# Binding an exposed strand edge: a nanobody against a putative sigma 54 modulation protein

An exposed β-strand offers backbone hydrogen bonds that almost any sequence could supply, so a binder must find its specificity in the surrounding side chains. On the putative sigma 54 modulation protein of Ralstonia pickettii, such a strand lies beside a helix, and hydrophobic groups sit next to charged ones. The problem is to cover the former without leaving the latter short of water or polar partners.

Target sequence: MAVSLDISFQDVPYSKDIEEAVIQQSNQLDHLSEVIARCRVCVIRGQKPLPERKTINVRIDVMTRHHSHVCGIGSDANAGVALRDAFAHVVRLLDGTALPGSEPAAALTRFG

Starting nanobody: EVQLQASGGGLVQPGGSLRLSCAASGINSEDYRMSWYRQAPGKQREVVATIIGDKIRVYQDSVEGRFTISRDMAKNTVYLQMNSLKPEDTAVYFCNAENIRNPELSYWGQGTQVTVSS

All structures and binding outcomes here come from computation, and none from experiment.

At the start, the binder's CDR2 pairs with the backbone of target Leu5, Ile7 and Phe9. On the helix, binder Arg33 forms a salt bridge with target Glu19, and binder Glu98 with target Lys16. Each round changes the best binder so far, called the incumbent.

## Round 1

With p.Arg33Tyr + p.Tyr59Gln + p.Glu98Tyr, predicted binding drops sharply. No reliable pose emerges, so the new contacts are unknown. Removing the charged partners of target Glu19 and Lys16 is a plausible cause, though the three changes cannot be separated.

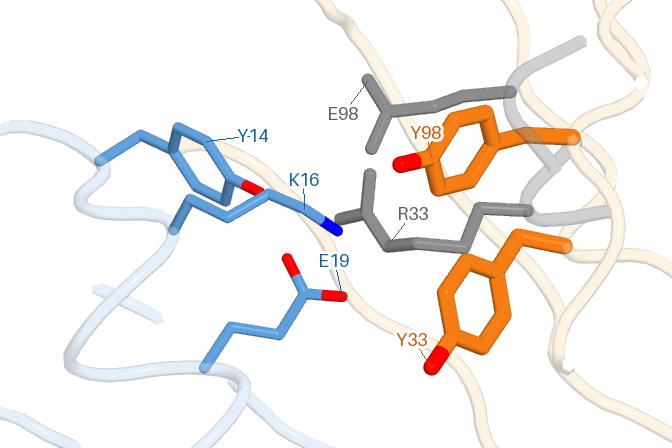
Changes p.Arg33Tyr + p.Glu98Tyr near target Tyr14, Lys16 and Glu19, with old side chains gray, new ones orange and target residues blue. These views use one predicted model apiece and draw its polar contacts as dashes; only those that persist from model to model count as bonds in the text.

## Round 2

According to the prediction, p.Glu98Asp makes the binder worse at holding the target. Both acids bridge from CDR3 to target Lys16. Aspartate is one methylene shorter and may pair less comfortably here, but the contacts show no difference.

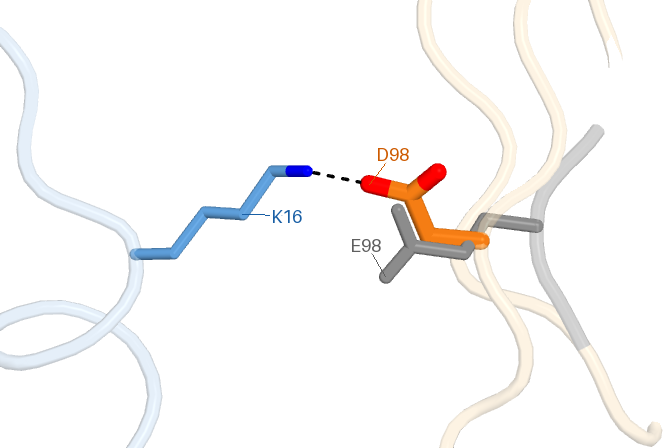
Change p.Glu98Asp beside target Lys16.

## Round 3

For p.Ile52Val, the computed consequence is a loss in complex formation. This CDR2 isoleucine grazes target Glu19 and Ile23, whereas the smaller valine grazes only Glu19. Binder Lys55 also stops resting against target Ala2. A new salt bridge from binder Arg33 to target Glu20 apparently fails to compensate.

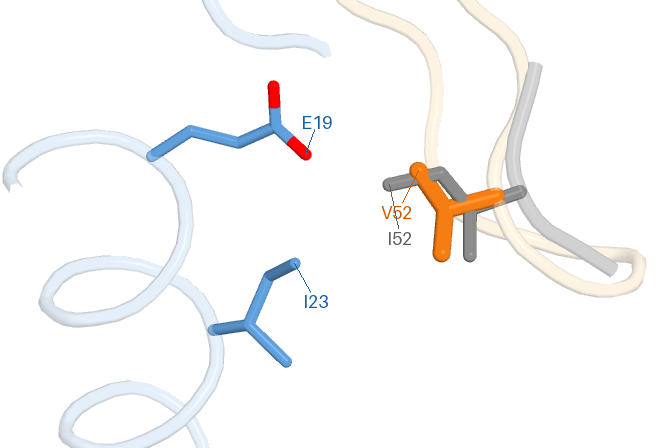
Change p.Ile52Val beside target Glu19 and Ile23.

## Round 4

With p.Ile56Phe, modelled binding drops. Either CDR2 side chain lies against target Leu5 and Ile23. Binder Ile52 now meets target Glu19 more fully, but binder Lys55 loses its hydrogen bond to the backbone of target Ala2, which may account for the cost.

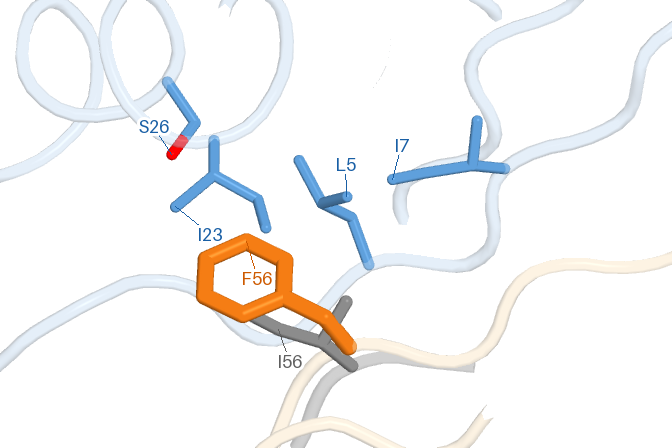
Change p.Ile56Phe among target Leu5, Ile7, Ile23 and Ser26.

## Round 5

The prediction is that p.Ile52Thr + p.Ile56Val + p.Arg57Lys + p.Tyr59Val leaves the binder far worse at holding the target. Binder Thr52 gains a hydrogen bond to target Glu19, and Val56 adds contact with target Ile7. However, binder Lys57 lacks arginine's hydrogen bond to target Ser4 and salt bridge to Asp6, while binder Val59 loses the backbone bond to target Phe9. The losses along the strand seem to dominate.

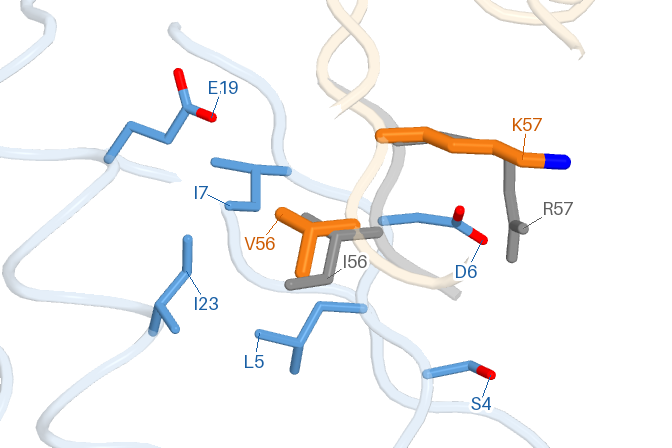
Changes p.Arg57Lys + p.Ile56Val near target Ser4, Leu5, Asp6, Ile7 and Ile23.

## Round 6

For p.Arg33Leu + p.Ile56Leu + p.Arg57Lys, the computed result is a large loss, with no trustworthy pose. Leucine at CDR1 position 33 cannot reproduce arginine's polar bonds to target Tyr14 and Glu19, although the other changes may share the blame.

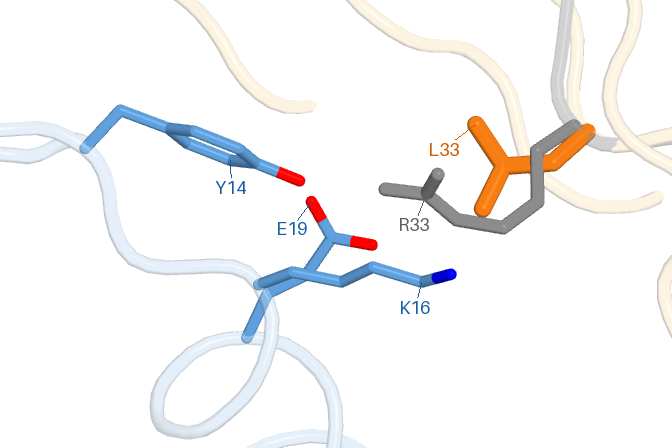
Change p.Arg33Leu, laid onto the earlier design's pose, near target Tyr14, Lys16 and Glu19.

## Round 7

With p.Arg57Thr, predicted binding falls. Backbone pairing with target Leu5 and Ile7 survives, but the salt bridge to target Asp6 becomes a hydrogen bond and the bond to Ser4 disappears. This suggests that a strand residue's side chain matters even when its backbone stays paired.

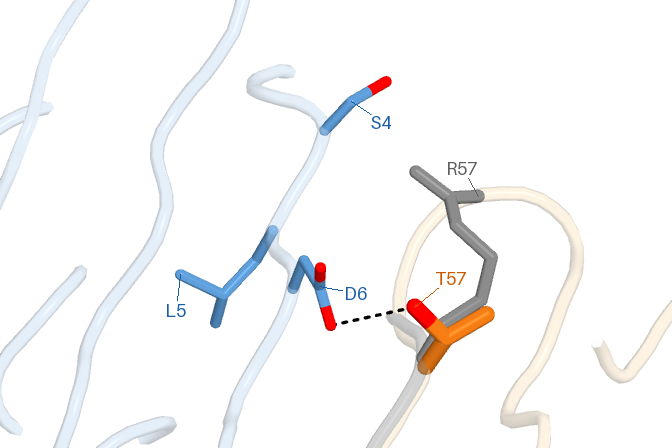
Change p.Arg57Thr beside target Ser4, Leu5 and Asp6.

## Round 8

According to the prediction, p.Lys55His makes the binder better at holding the target, and this variant replaces the starting design as incumbent. In CDR2, histidine keeps the contact with target Ala2 and the backbone pairing with Leu5, yet gives up lysine's hydrogen bond to Ala2. These contacts do not explain the gain.

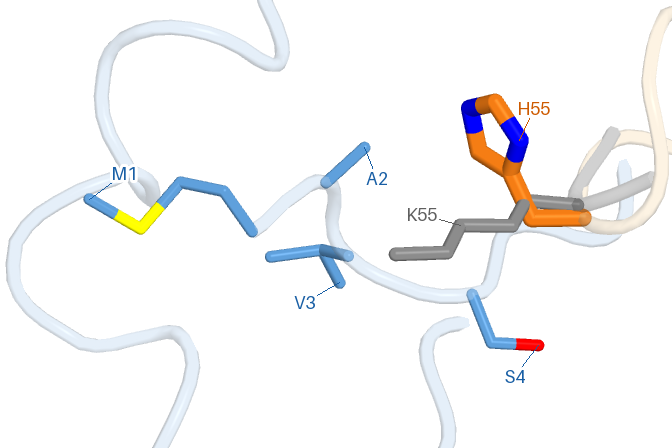
Change p.Lys55His near target Met1, Ala2, Val3 and Ser4.

## Round 9

For p.Glu30Leu + p.Val58Thr + p.Tyr59Arg + p.Glu98Asp, the computed consequence is a gain, and all four are carried forward. Threonine resembles valine in shape, so binder Thr58 still nestles against target Ile7, Phe9 and Tyr14 while its hydroxyl bonds to Glu19. Binder Thr50 now also engages target Tyr14 and Glu19, though binder Arg57 loses its bond to target Ser4.

Binder Leu30 makes no lasting contact, Arg59 keeps its backbone pairing despite the like charge of target Arg40, and binder Asp98 still bridges to target Lys16. No single change can be credited. Recall that p.Glu98Asp alone is unfavorable in round 2.

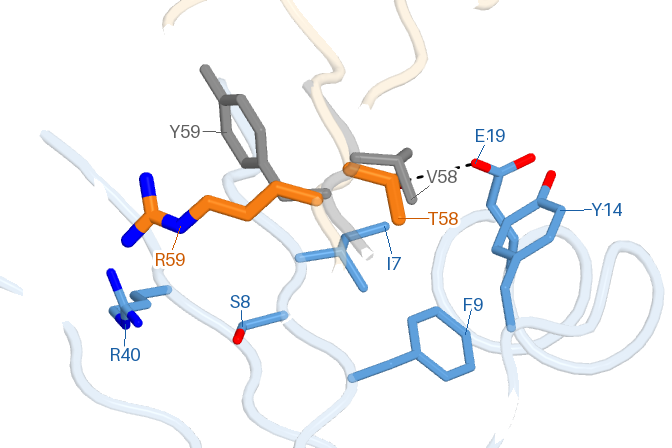
Changes p.Val58Thr + p.Tyr59Arg near target Ile7, Phe9, Tyr14, Glu19 and Arg40.

## Round 10

With p.Thr50Arg + p.His55Leu + p.Arg59Thr + p.Asp98Trp, modelled binding drops steeply, and the binder cannot be placed reliably. Arginine may crowd the spot where binder Thr50 meets target Tyr14 and Glu19, and tryptophan cannot form the salt bridge to target Lys16.

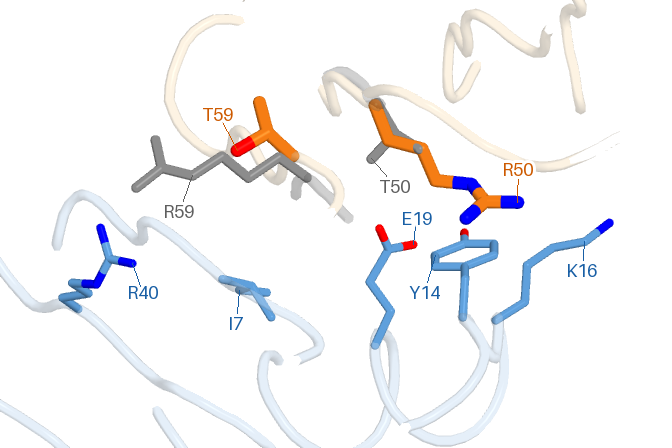
Changes p.Arg59Thr + p.Thr50Arg, laid onto the earlier design's pose, near target Ile7, Tyr14, Glu19 and Arg40.

## Round 11

In the prediction, p.Arg59Glu makes the binder far worse at holding the target. Glutamate keeps the backbone bonds, touches target Ser8 and turns the like-charge encounter with target Arg40 into a salt bridge. These attractive contacts do not explain the loss. The pose shifts, however, so the new pairing may come at the expense of overall fit.

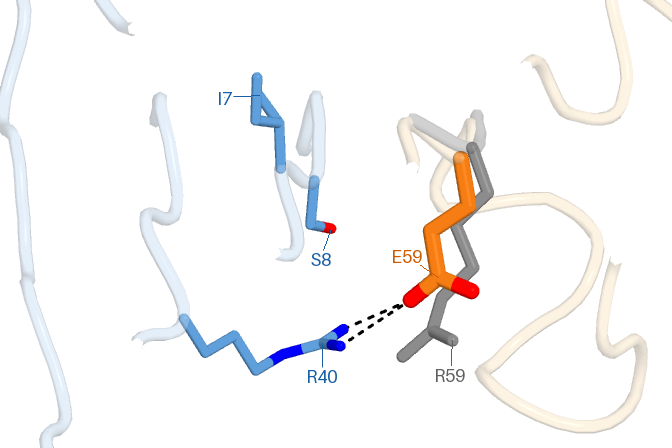
Change p.Arg59Glu beside target Ile7, Ser8 and Arg40.

## Round 12

For p.Asp31Arg + p.Arg59Tyr + p.Glu104Arg + p.Ser106Asn, computed binding is about the same, so the incumbent stays. Binder positions 31 and 104 make no stable contact, and Asn106 only brushes target Lys16. Binder residues 59 and 61 lose their backbone bonds to target Phe9, perhaps offset by framework Glu64 bonding to target Ser8 and Arg40.

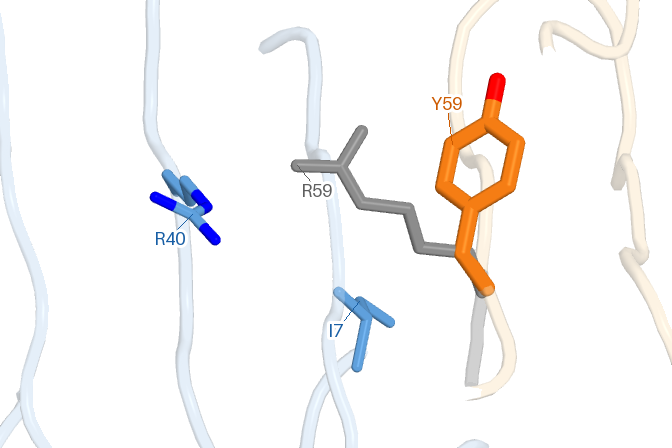
Change p.Arg59Tyr beside target Ile7 and Arg40.

## Round 13

With p.Asp31Arg + p.Ile56Tyr + p.Ser106Asn, predicted binding rises, giving a new incumbent. Binder Tyr56 covers target Leu5 and Ile23 as isoleucine does, and binder His55 gains a hydrogen bond to target Ser4, although the backbone bonds to target Phe9 are lost. Binder Arg31 has no stable contact and Asn106 merely skims target Lys16. Tyrosine is therefore the likeliest contributor, but it is not tested alone.

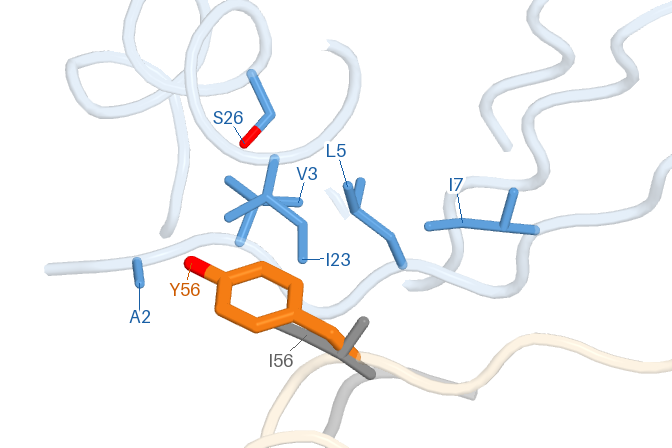
Change p.Ile56Tyr among target Leu5, Ile7, Ile23 and Ser26.

## Round 14

According to the prediction, p.Thr58Val greatly weakens the binder's hold. Swapping the hydroxyl for a methyl preserves the packing but removes the hydrogen bond to target Glu19. Binder Thr50 loses its contacts with target Tyr14 and Glu19, and binder Arg33 its bond to Tyr14. Backbone bonds to target Phe9 return without rescuing the design. We can infer that the hydroxyl helps organize a polar network around target Glu19.

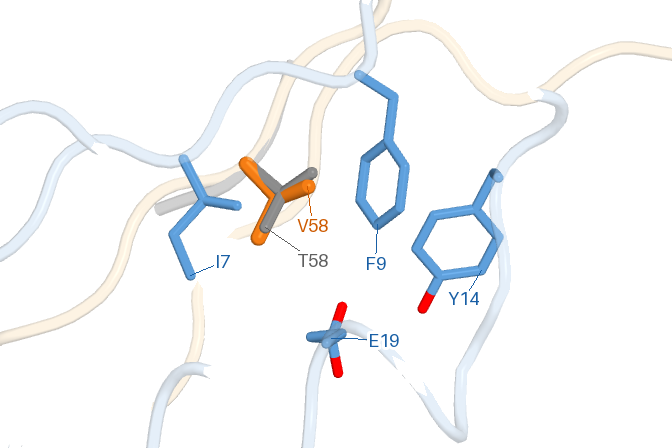
Change p.Thr58Val among target Ile7, Phe9, Tyr14 and Glu19.

## Round 15

For p.Arg33Pro + p.Thr50Arg + p.Ile52Val + p.Arg59Thr, the computed outcome is a large loss, without a dependable pose. In the incumbent, Arg33, Thr50 and Ile52 all contact target Glu19, so replacing them together probably dismantles that network. Proline may also distort CDR1.

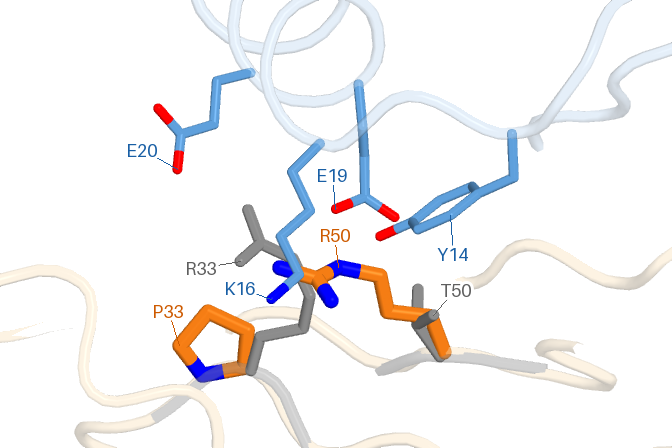
Changes p.Arg33Pro + p.Thr50Arg, laid onto the earlier design's pose, near target Tyr14, Lys16, Glu19 and Glu20.

## Round 16

With p.Ile52Arg + p.His55Asn + p.Thr58Phe + p.Asp98Leu, modelled binding falls sharply and the pose is uncertain. Phenylalanine puts a bulky ring in place of a hydroxyl partner for target Glu19, while leucine removes the acid facing target Lys16. Both are plausible costs, and neither is isolated.

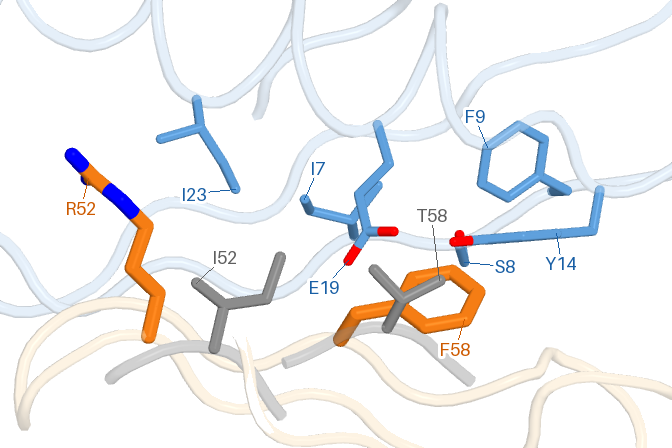
Changes p.Thr58Phe + p.Ile52Arg near target Ile7, Phe9, Tyr14, Glu19 and Ile23.

## Round 17

The prediction is that p.Arg57His + p.Arg59Tyr + p.Ile100Glu makes the binder far worse at holding the target. No convincing pose is found. Two strand-pairing residues change at once, and an acid replaces the CDR3 isoleucine that grazes target Glu20, possibly introducing repulsion.

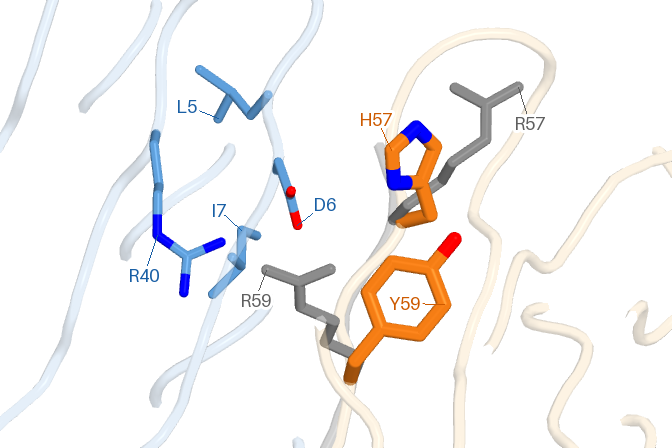
Changes p.Arg59Tyr + p.Arg57His, laid onto the earlier design's pose, near target Leu5, Asp6, Ile7 and Arg40.

## What this target wants

The best design is the incumbent from round 13, which accumulates the changes of rounds 8, 9 and 13. It is predicted to bind far better than the start, through a confidently modelled interface.

Final nanobody: EVQLQASGGGLVQPGGSLRLSCAASGINSLRYRMSWYRQAPGKQREVVATIIGDHYRTRQDSVEGRFTISRDMAKNTVYLQMNSLKPEDTAVYFCNADNIRNPELNYWGQGTQVTVSS

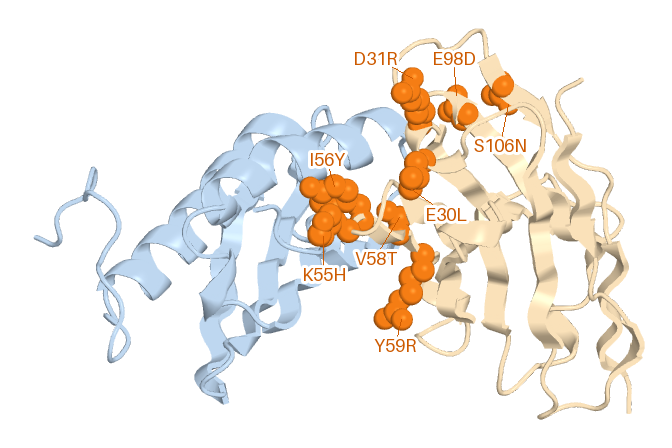
The final complex, with the target pale blue, the binder pale orange and side chains that differ from the start as orange spheres.

The predictions favor a CDR2 strand whose positions 55, 57 and 59 pair with the backbone of target Leu5 and Ile7. They prefer histidine to lysine at binder position 55, and arginine to threonine at 57. Binder position 56 covers target Leu5 and Ile23, with tyrosine in the best design, although phenylalanine's result suggests that a ring alone is not enough.

Around target Tyr14 and Glu19, they favor packing combined with polar bonds, supplied by binder Arg33, Thr50 and Thr58, with Ile52 alongside. The evidence is clearest for Thr58. An acid at binder position 98 answers target Lys16.

The predictions disfavor valine at binder position 58 once this network is in place, and glutamate at 59 despite its salt bridge. Replacing binder Arg33, removing the acid at 98, or putting arginine at 50 or 52 also looks risky, though that evidence comes only from combined changes.